# Mutating a nanobody against a DUF2294 family protein

A methionine on one helix of the target, a DUF2294 family protein, offers a flexible, nonpolar surface to a binder. Aromatic and aliphatic side chains share the site with it, interspersed with charged ones.

Target sequence: MNAKATPGAGPRRPVAEVDAKPAASGIALAGGHLLSAISTSIVGILRDHYGRGPMRAKTYALDDIIVVVMRGSGFTPLEQTIMDSGEPDRVIAMREDFQRVMAERYKQTIEGLTGRNVLAFLSQAHVEPDITMEIFFVDRPLDGFGALELVEPE

Starting nanobody: EVQLLESGGGEVQPGGSLRLSCAASGFTLSESVTSWYRQAPGKQREWVSTILVLGRTFYAESVKGRFTISRDNAKNTLYLQMSSLRAEDTAVYYCAKSRWLYQIGEEDEVSYWGQGTLVTVKP

A model of the two together, with the target as the first chain:
Amino acid sequence: MNAKATPGAGPRRPVAEVDAKPAASGIALAGGHLLSAISTSIVGILRDHYGRGPMRAKTYALDDIIVVVMRGSGFTPLEQTIMDSGEPDRVIAMREDFQRVMAERYKQTIEGLTGRNVLAFLSQAHVEPDITMEIFFVDRPLDGFGALELVEPE
Amino acid sequence: EVQLLESGGGEVQPGGSLRLSCAASGFTLSESVTSWYRQAPGKQREWVSTILVLGRTFYAESVKGRFTISRDNAKNTLYLQMSSLRAEDTAVYYCAKSRWLYQIGEEDEVSYWGQGTLVTVKP
């Protein structure tokens, strides 16, 4: 991989804004700046440990859920060999293993940026198209994001 | 300092078996992606096998079914169990640590190499 620079990967200086609940030593972010900071941080962690880019990422927040959707990483040479052998489920398994390896780094990033505790982390990979979702359930909703009424089974 | 020290090479008859060892220091094997490569005289170095952080393993087609990569996390040691050896398996075998926590498949993504151990399968 040629990784001289990754798209959107340079030193990120999220605007240090805030009056939300700061971590003991951190600067709290809010609103769209928070979502952007989450995307930037997750992509940075991925780039530092996965070694491939470019990747497009977008973060959504609703209720107690934070979702980071990543697209467009393509296949590594080993993955391509496995795909050529007709075994896409093995590629999905490799990618999901990697997400489990990264889970603590991702959860710590979410907790540091949001001031919430992550109660659960779910990750899913899809190939063709290349989509990865990182899903975080937090202990209470982020301030300033919408909420939906859900139909609960009885 | 990261170091990788291979051992276990030697001469064997066709059909024989050997186990190569790679003692790692300066990093934790169970938190890394590590591989075996080999280089026959006059040829390019080629990938043999990889074990991922969570233990999933992958093999080059030429060795699949005959070689097994494994590790002992308590000893921080990587192994290559080789069986049904053939003359074309003659090579210097290298232990390698990937730069990344995921298998990229490219030799230039190796951050550290061992010095190699020679395996000779007699014709």
């Amino acid at each position: 991989m040629n990784a001289k620079a990754t798209p959107g990967a340079g030193p990120r200086r999220p605007v240090a804004e805030v009056d939300a609940k700061p971590a003991a030593s951190g600067i709290a972010l809010a609103g769209g700046h928070l979502l952007s900071a989450i995307s930037t941080s997750i992509v940075g962690i991925l780039r530092d440990h996965y070694g491939r880019g470019p990747m497009r990422a977008k973060t959504y927040a609703l209720d107690d859920i934070i979702v980071v959707v990543m697209r467009g990483s393509g296949f590594t040479p080993l993955e391509q060999t496995i795909m050529d052998s007709g075994e896409p489920d093995r590629v999905i398994a490799m990618r999901e293993d990697f997400q489990r390896v990264m889970a603590e780094r991702y959860k710590q990033t979410i907790e540091g940026l949001t001031g919430r505790n992550v109660l659960a982390f779910l990750s899913q990979a899809h190939v063709e198209p290349d989509i990865t979702m990182e899903i975080f359930f937090v202990d209470r909703p982020l301030d300033g994001f919408g909420a939906l009424e859900l139909v609960e089974p009885e | 300092e990261v170091q990788l020290l291979e051992s276990g090479g030697g001469e064997v008859q066709p059909g024989g078996s050997l186990r190569l060892s790679c003692a790692a220091s300066g990093f934790t094997l169970s938190e890394s992606v590590t591989s075996w490569y080999r280089q026959a005289p006059g040829k390019q170095r080629e990938w043999v096998s990889t074990i991922l952080v969570l233990g999933r393993t992958f093999y080059a087609e030429s060795v699949k079914g005959r070689f097994t990569i494994s590790r002992d996390n308590a000893k921080n040691t990587l192994y290559l169990q080789m069986s049904s050896l053939r003359a074309e398996d003659t090579a210097v075998y290298y232990c390698a640590k990937s730069r990344w926590l995921y298998q990229i498949g490219e030799e230039d993504e190796v951050s550290y190499w061992g010095q190699g151990t020679l395996v000779t399968v007699k014709p």

All structures and outcomes here are computed, and none has been checked by experiment. Numbering is sequential along each chain and follows no antibody scheme. Each trial mutates the incumbent, the best design so far, and is compared with it.

## Trial 1: R56Y

Binder Arg56, in the CDR2 loop, touches target Ala93 and forms a salt bridge with Asp97, close to the like-charged Arg100. Does R56Y leave binding better or worse?

Far worse, the prediction says. The variant has no reliable binding pose. Tyrosine cannot form the salt bridge, which probably matters more than relief from repulsion.

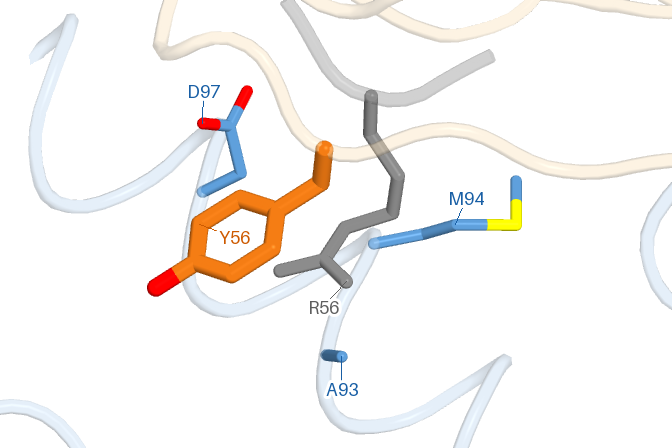
R56Y beside target Ala93, Met94 and Asp97, with the old side chain gray, the new one orange and target residues blue. In every panel, a dashed line is a polar contact in that particular model; only those that persist from model to model count as bonds in the text.

## Trial 2: F58Y and Y102F

Binder Phe58 in CDR2 contacts target Leu78, Ile82, Arg90 and Met94. Tyr102 in CDR3 lies against target Tyr50, Thr76, Met94, Arg95 and Phe98 and hydrogen-bonds to Glu79. Would dropping F58Y with Y102F mean missing a better binder?

No, predicted binding declines. Tyr58 gains a hydrogen bond to the backbone of target Arg90 but leaves Leu78. Phe102 gains target Asp97 but loses Thr76, Arg95 and the Glu79 bond. Either mutation could be responsible.

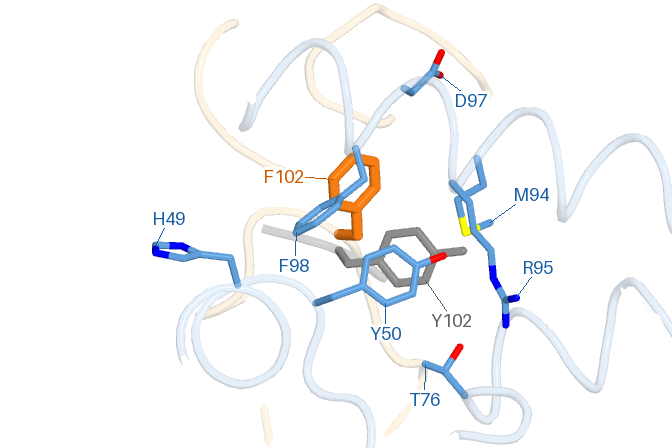
Y102F among target Tyr50, Met94, Asp97 and Phe98.

## Trial 3: Y102Q

Y102Q puts an amide in place of the binder ring that meets target Tyr50, Met94 and Phe98. Is this a downgrade?

Yes, a large predicted downgrade, with no dependable pose. Glutamine can form hydrogen bonds, but presumably cannot replace the ring's broad packing surface.

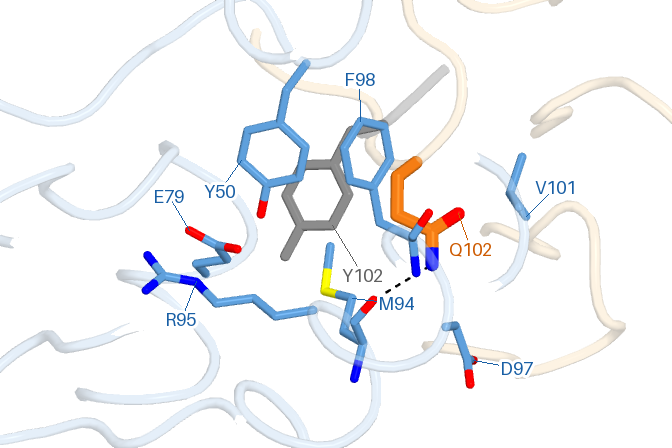
Y102Q with target Tyr50, Glu79, Met94 and Phe98.

## Trial 4: Y102P

Y102P replaces the same tyrosine, the partner of target Glu79, with proline. Is binding stronger or weaker?

It is predicted to be much weaker, and no clear pose emerges. Proline lacks tyrosine's reach and hydroxyl, and may also distort the loop.

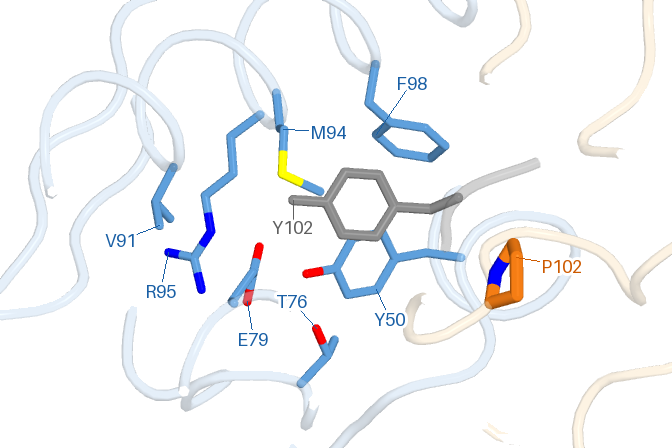
Y102P laid onto the incumbent's pose, near target Tyr50, Glu79 and Phe98.

## Trial 5: V53I and R99K

Binder Val53 in CDR2 touches target Val101, while Arg99 in CDR3 has no lasting target contact. Would skipping V53I with R99K forfeit a better binder?

Yes, the pair is predicted to bind better, and both mutations enter the incumbent. Ile53 still touches target Val101, and Lys99 has no steady partner. Isoleucine's extra carbon may improve packing, but neither mutation is tested alone.

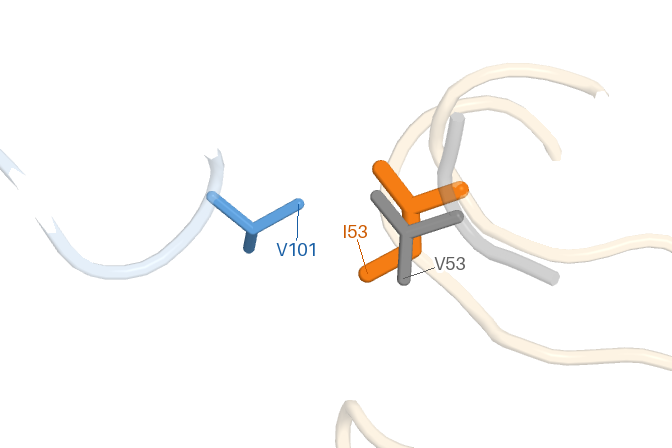
V53I beside target Val101.

## Trial 6: L54N

Binder Leu54 in CDR2 rests against target Asp97, Arg100 and Val101. Should L54N count as a step down?

Yes, a steep one in modelled binding, leaving no trustworthy pose. Leucine probably covers the valine and the carbon portions of the charged side chains, a job ill suited to polar asparagine.

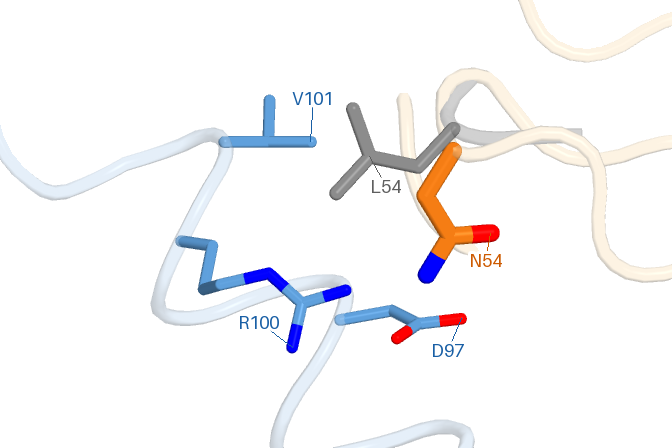
L54N laid onto the incumbent's pose, near target Asp97, Arg100 and Val101.

## Trial 7: W100N

Binder Trp100 in CDR3 spans target Asp48, His49, Tyr50 and Gly51. Does W100N help or hurt?

Neither: predicted binding is about equal, and the incumbent keeps tryptophan. Asparagine touches only target Tyr50 and Gly51, suggesting that the large ring's extra reach adds little.

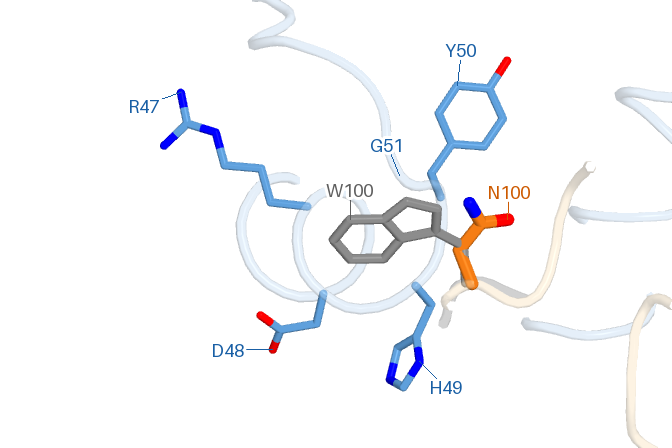
W100N beside target Asp48, His49, Tyr50 and Gly51.

## Trial 8: L101F

Binder Leu101 in CDR3 contacts target His49 and Phe98, and its backbone hydrogen-bonds to that of His49. Would leaving out L101F mean losing an improvement?

No, computed binding falls sharply, and the variant cannot be placed reliably. The rigid ring may fit this spot less well than leucine does.

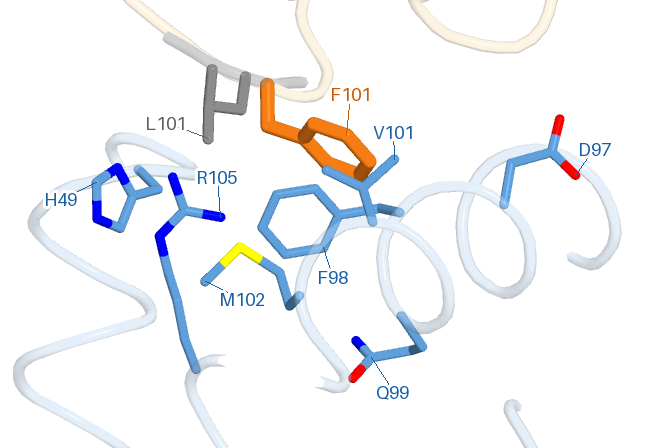
L101F laid onto the incumbent's pose, near target His49, Phe98 and Met102.

## Trial 9: Y102L

Binder Tyr102 still bonds to target Glu79 and touches Tyr50, Met94, Arg95 and Phe98. Is Y102L a downgrade from the incumbent?

Yes, a predicted downgrade. Leucine trades target Glu79, Met94 and Arg95 for Val101, Met102 and His49, including a backbone hydrogen bond to His49. Binder Gln103 leaves target Leu78 and bonds to the Tyr50 backbone. The new contacts apparently fail to repay the lost ones.

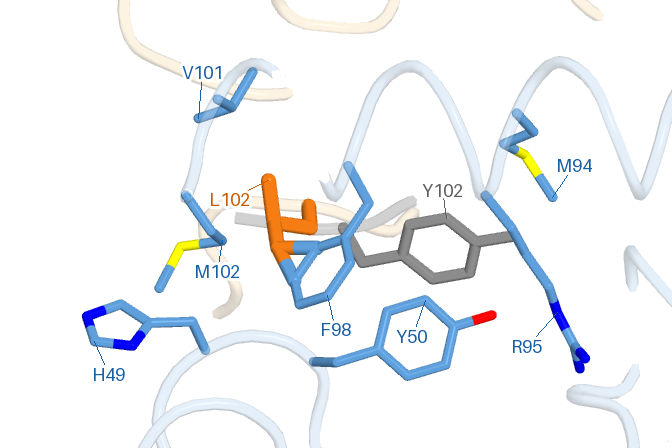
Y102L among target His49, Tyr50, Phe98, Val101 and Met102.

## Trial 10: R56K and Y102F

Binder Arg56 pairs with target Asp97, and binder Tyr102 with target Glu79. Do R56K and Y102F together leave binding better or worse?

Far worse in the model, with no credible pose. Lysine keeps the charge and phenylalanine the ring, so hydrogen bonding may matter, though the blame cannot be divided here.

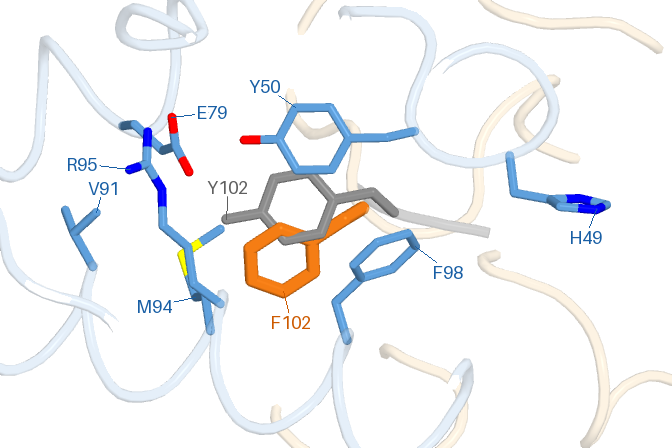
Y102F laid onto the incumbent's pose, near target Tyr50, Glu79 and Phe98.

## Trial 11: Q103S

In the incumbent, Gln103 of CDR3 hydrogen-bonds to target Thr76 and touches Leu78 and Met94. Would discarding Q103S cost us a better binder?

No, expected binding drops greatly, and the pose is uncertain. Serine is polar too, but probably too short to reach these partners.

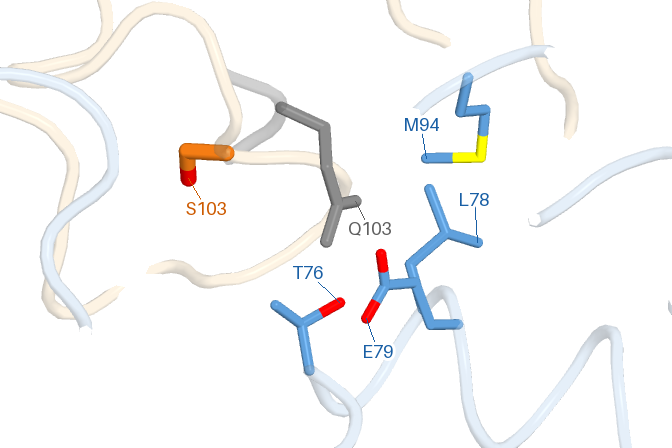
Q103S laid onto the incumbent's pose, near target Thr76, Leu78 and Met94.

## Trial 12: E109D

Binder Glu109 in CDR3 makes no steady contact with the target. Is shortening it by E109D a step backward?

No, it is a predicted upgrade and joins the incumbent. Asp109 also lacks a steady target partner, so the contacts do not explain the gain.

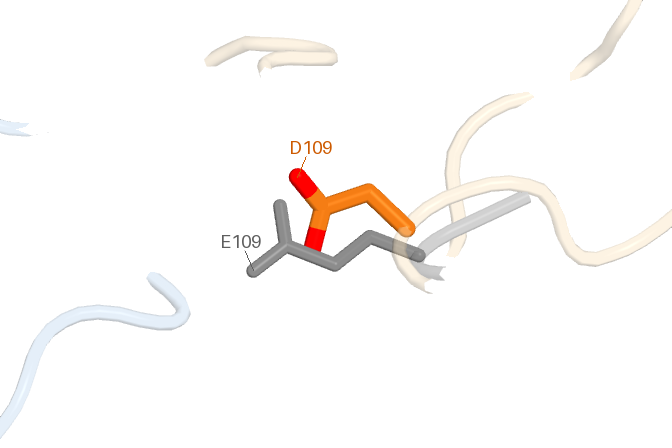
E109D, with no target residue close enough to draw.

## Trial 13: L101R

L101R puts a charge where binder Leu101 meets target His49 and Phe98. Does binding improve or decline?

It is predicted to decline severely, with no settled pose. A long, charged side chain probably fits poorly against these rings, and nearby target Arg105 may repel it.

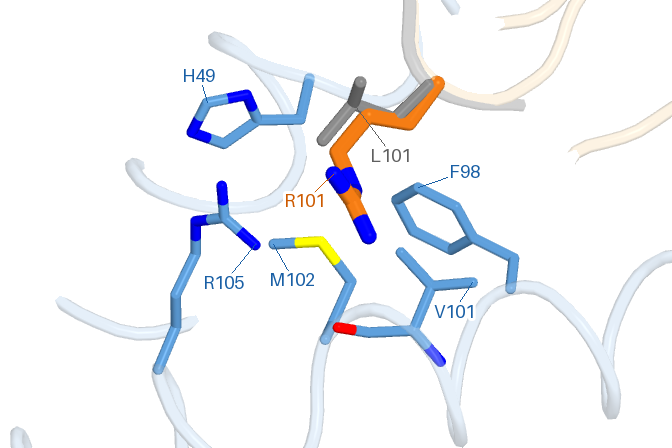
L101R laid onto the incumbent's pose, near target His49, Phe98 and Arg105.

## Trial 14: L101F

L101F returns to the spot beside target His49 and Phe98, now in a binder carrying E109D. Would passing it over mean missing a gain?

No, modelled binding is worse. This time there is a pose, retaining both partners and the backbone hydrogen bond. The contacts do not explain the loss, though a poorer fit remains plausible.

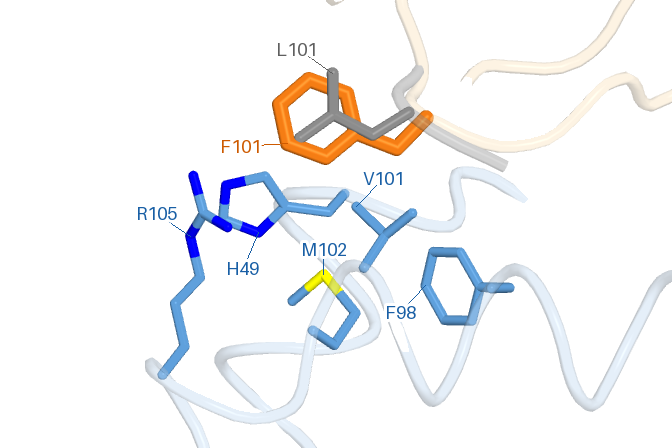
L101F with the old binder laid onto the new pose, near target His49 and Phe98.

## Trial 15: Y102P

Y102P again removes the binder ring lying against target Tyr50 and Phe98. Is it a downgrade with E109D present?

Yes, a large one by prediction, again without a reliable pose. Lost packing and a lost bond to target Glu79 remain likely reasons.

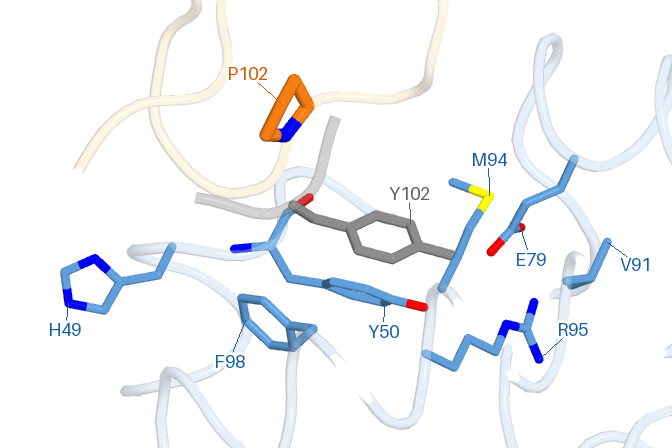
Y102P laid onto the incumbent's pose, near target Tyr50, Glu79 and Met94.

## Trial 16: I53F and Q103L

Binder Ile53 touches target Val101, and binder Gln103 touches target Leu78 and Met94. Do I53F and Q103L strengthen or weaken binding?

They are predicted to weaken it greatly. Phe53 keeps target Val101 and Leu103 keeps target Leu78, but the leucine misses Met94 and the pose shifts. Added bulk at 53, the lost amide at 103, or both may be responsible.

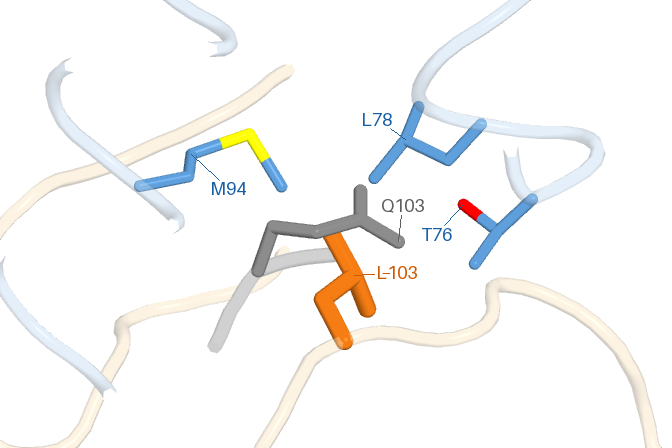
Q103L beside target Thr76, Leu78 and Met94.

## Trial 17: Y102F

Alone, Y102F removes just the binder hydroxyl that bonds to target Glu79. Would omitting it mean overlooking a better binder?

No, predicted binding is far worse. The ring still touches target Tyr50, Glu79, Met94 and Phe98, but the hydrogen bond and the Arg95 contact vanish. A new salt bridge from binder Lys64 to target Glu87 does not compensate, which suggests that the hydroxyl is important.

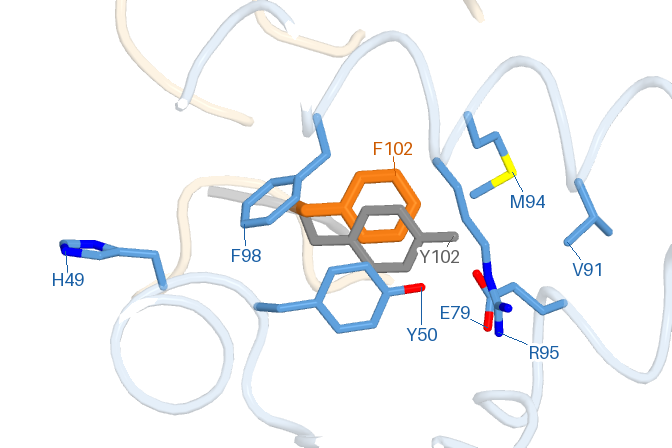
Y102F among target Tyr50, Glu79, Met94 and Phe98.

## Trial 18: F58L

Binder Phe58 now lies against target Ile82, Arg90 and Met94. Should F58L be considered a downgrade?

No, it is a computed upgrade and is carried forward. Leucine touches only target Met94, and binder Thr57 loses a backbone hydrogen bond to target Arg90. These losses do not explain the gain, though a smaller side chain might let its neighbours settle better.

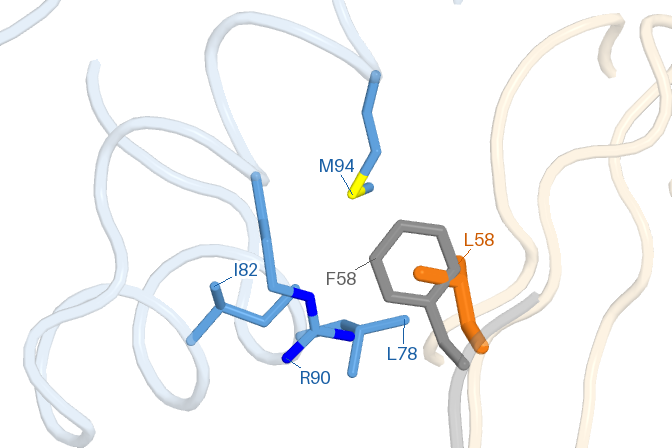
F58L beside target Leu78, Ile82, Arg90 and Met94.

## The design with V53I, F58L, R99K and E109D

This last incumbent is the best overall, and is predicted to bind far better than the start, with a confidently modelled interface.

Final sequence: EVQLLESGGGEVQPGGSLRLSCAASGFTLSESVTSWYRQAPGKQREWVSTILILGRTLYAESVKGRFTISRDNAKNTLYLQMSSLRAEDTAVYYCAKSKWLYQIGEEDDVSYWGQGTLVTVKP

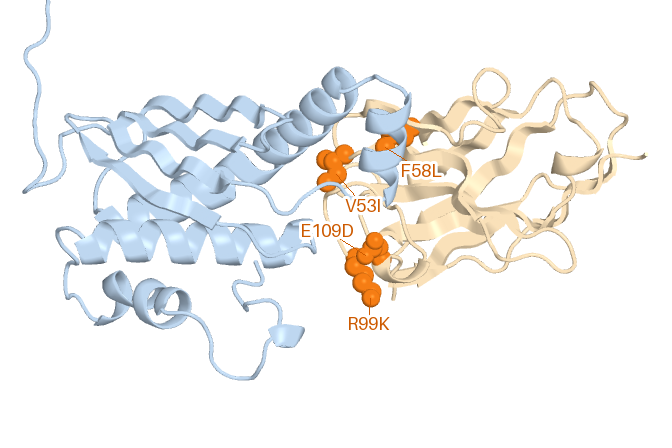
The whole final complex, with the target pale blue, the binder pale orange and side chains that differ from the start as orange spheres.

## What this target wants from a binder

In CDR3, the predictions favor tyrosine at 102, with its ring against target Tyr50, Met94 and Phe98 and its hydroxyl bonded to Glu79. Flanking it, they favor leucine at 101, against target His49 and Phe98, and glutamine at 103, reaching target Thr76 and Leu78. Binder position 100 is more forgiving, accepting asparagine as well as tryptophan.

In CDR2, they favor arginine at 56, opposite target Asp97, with aliphatic side chains around it: leucine at 54 and isoleucine at 53 on target Val101, and leucine at 58 on target Met94. The support for isoleucine comes only alongside R99K.

The predictions argue against replacing binder Tyr102, even with phenylalanine. They also disfavor phenylalanine or arginine at 101, a short serine at 103, a polar asparagine at 54 and an uncharged tyrosine at 56.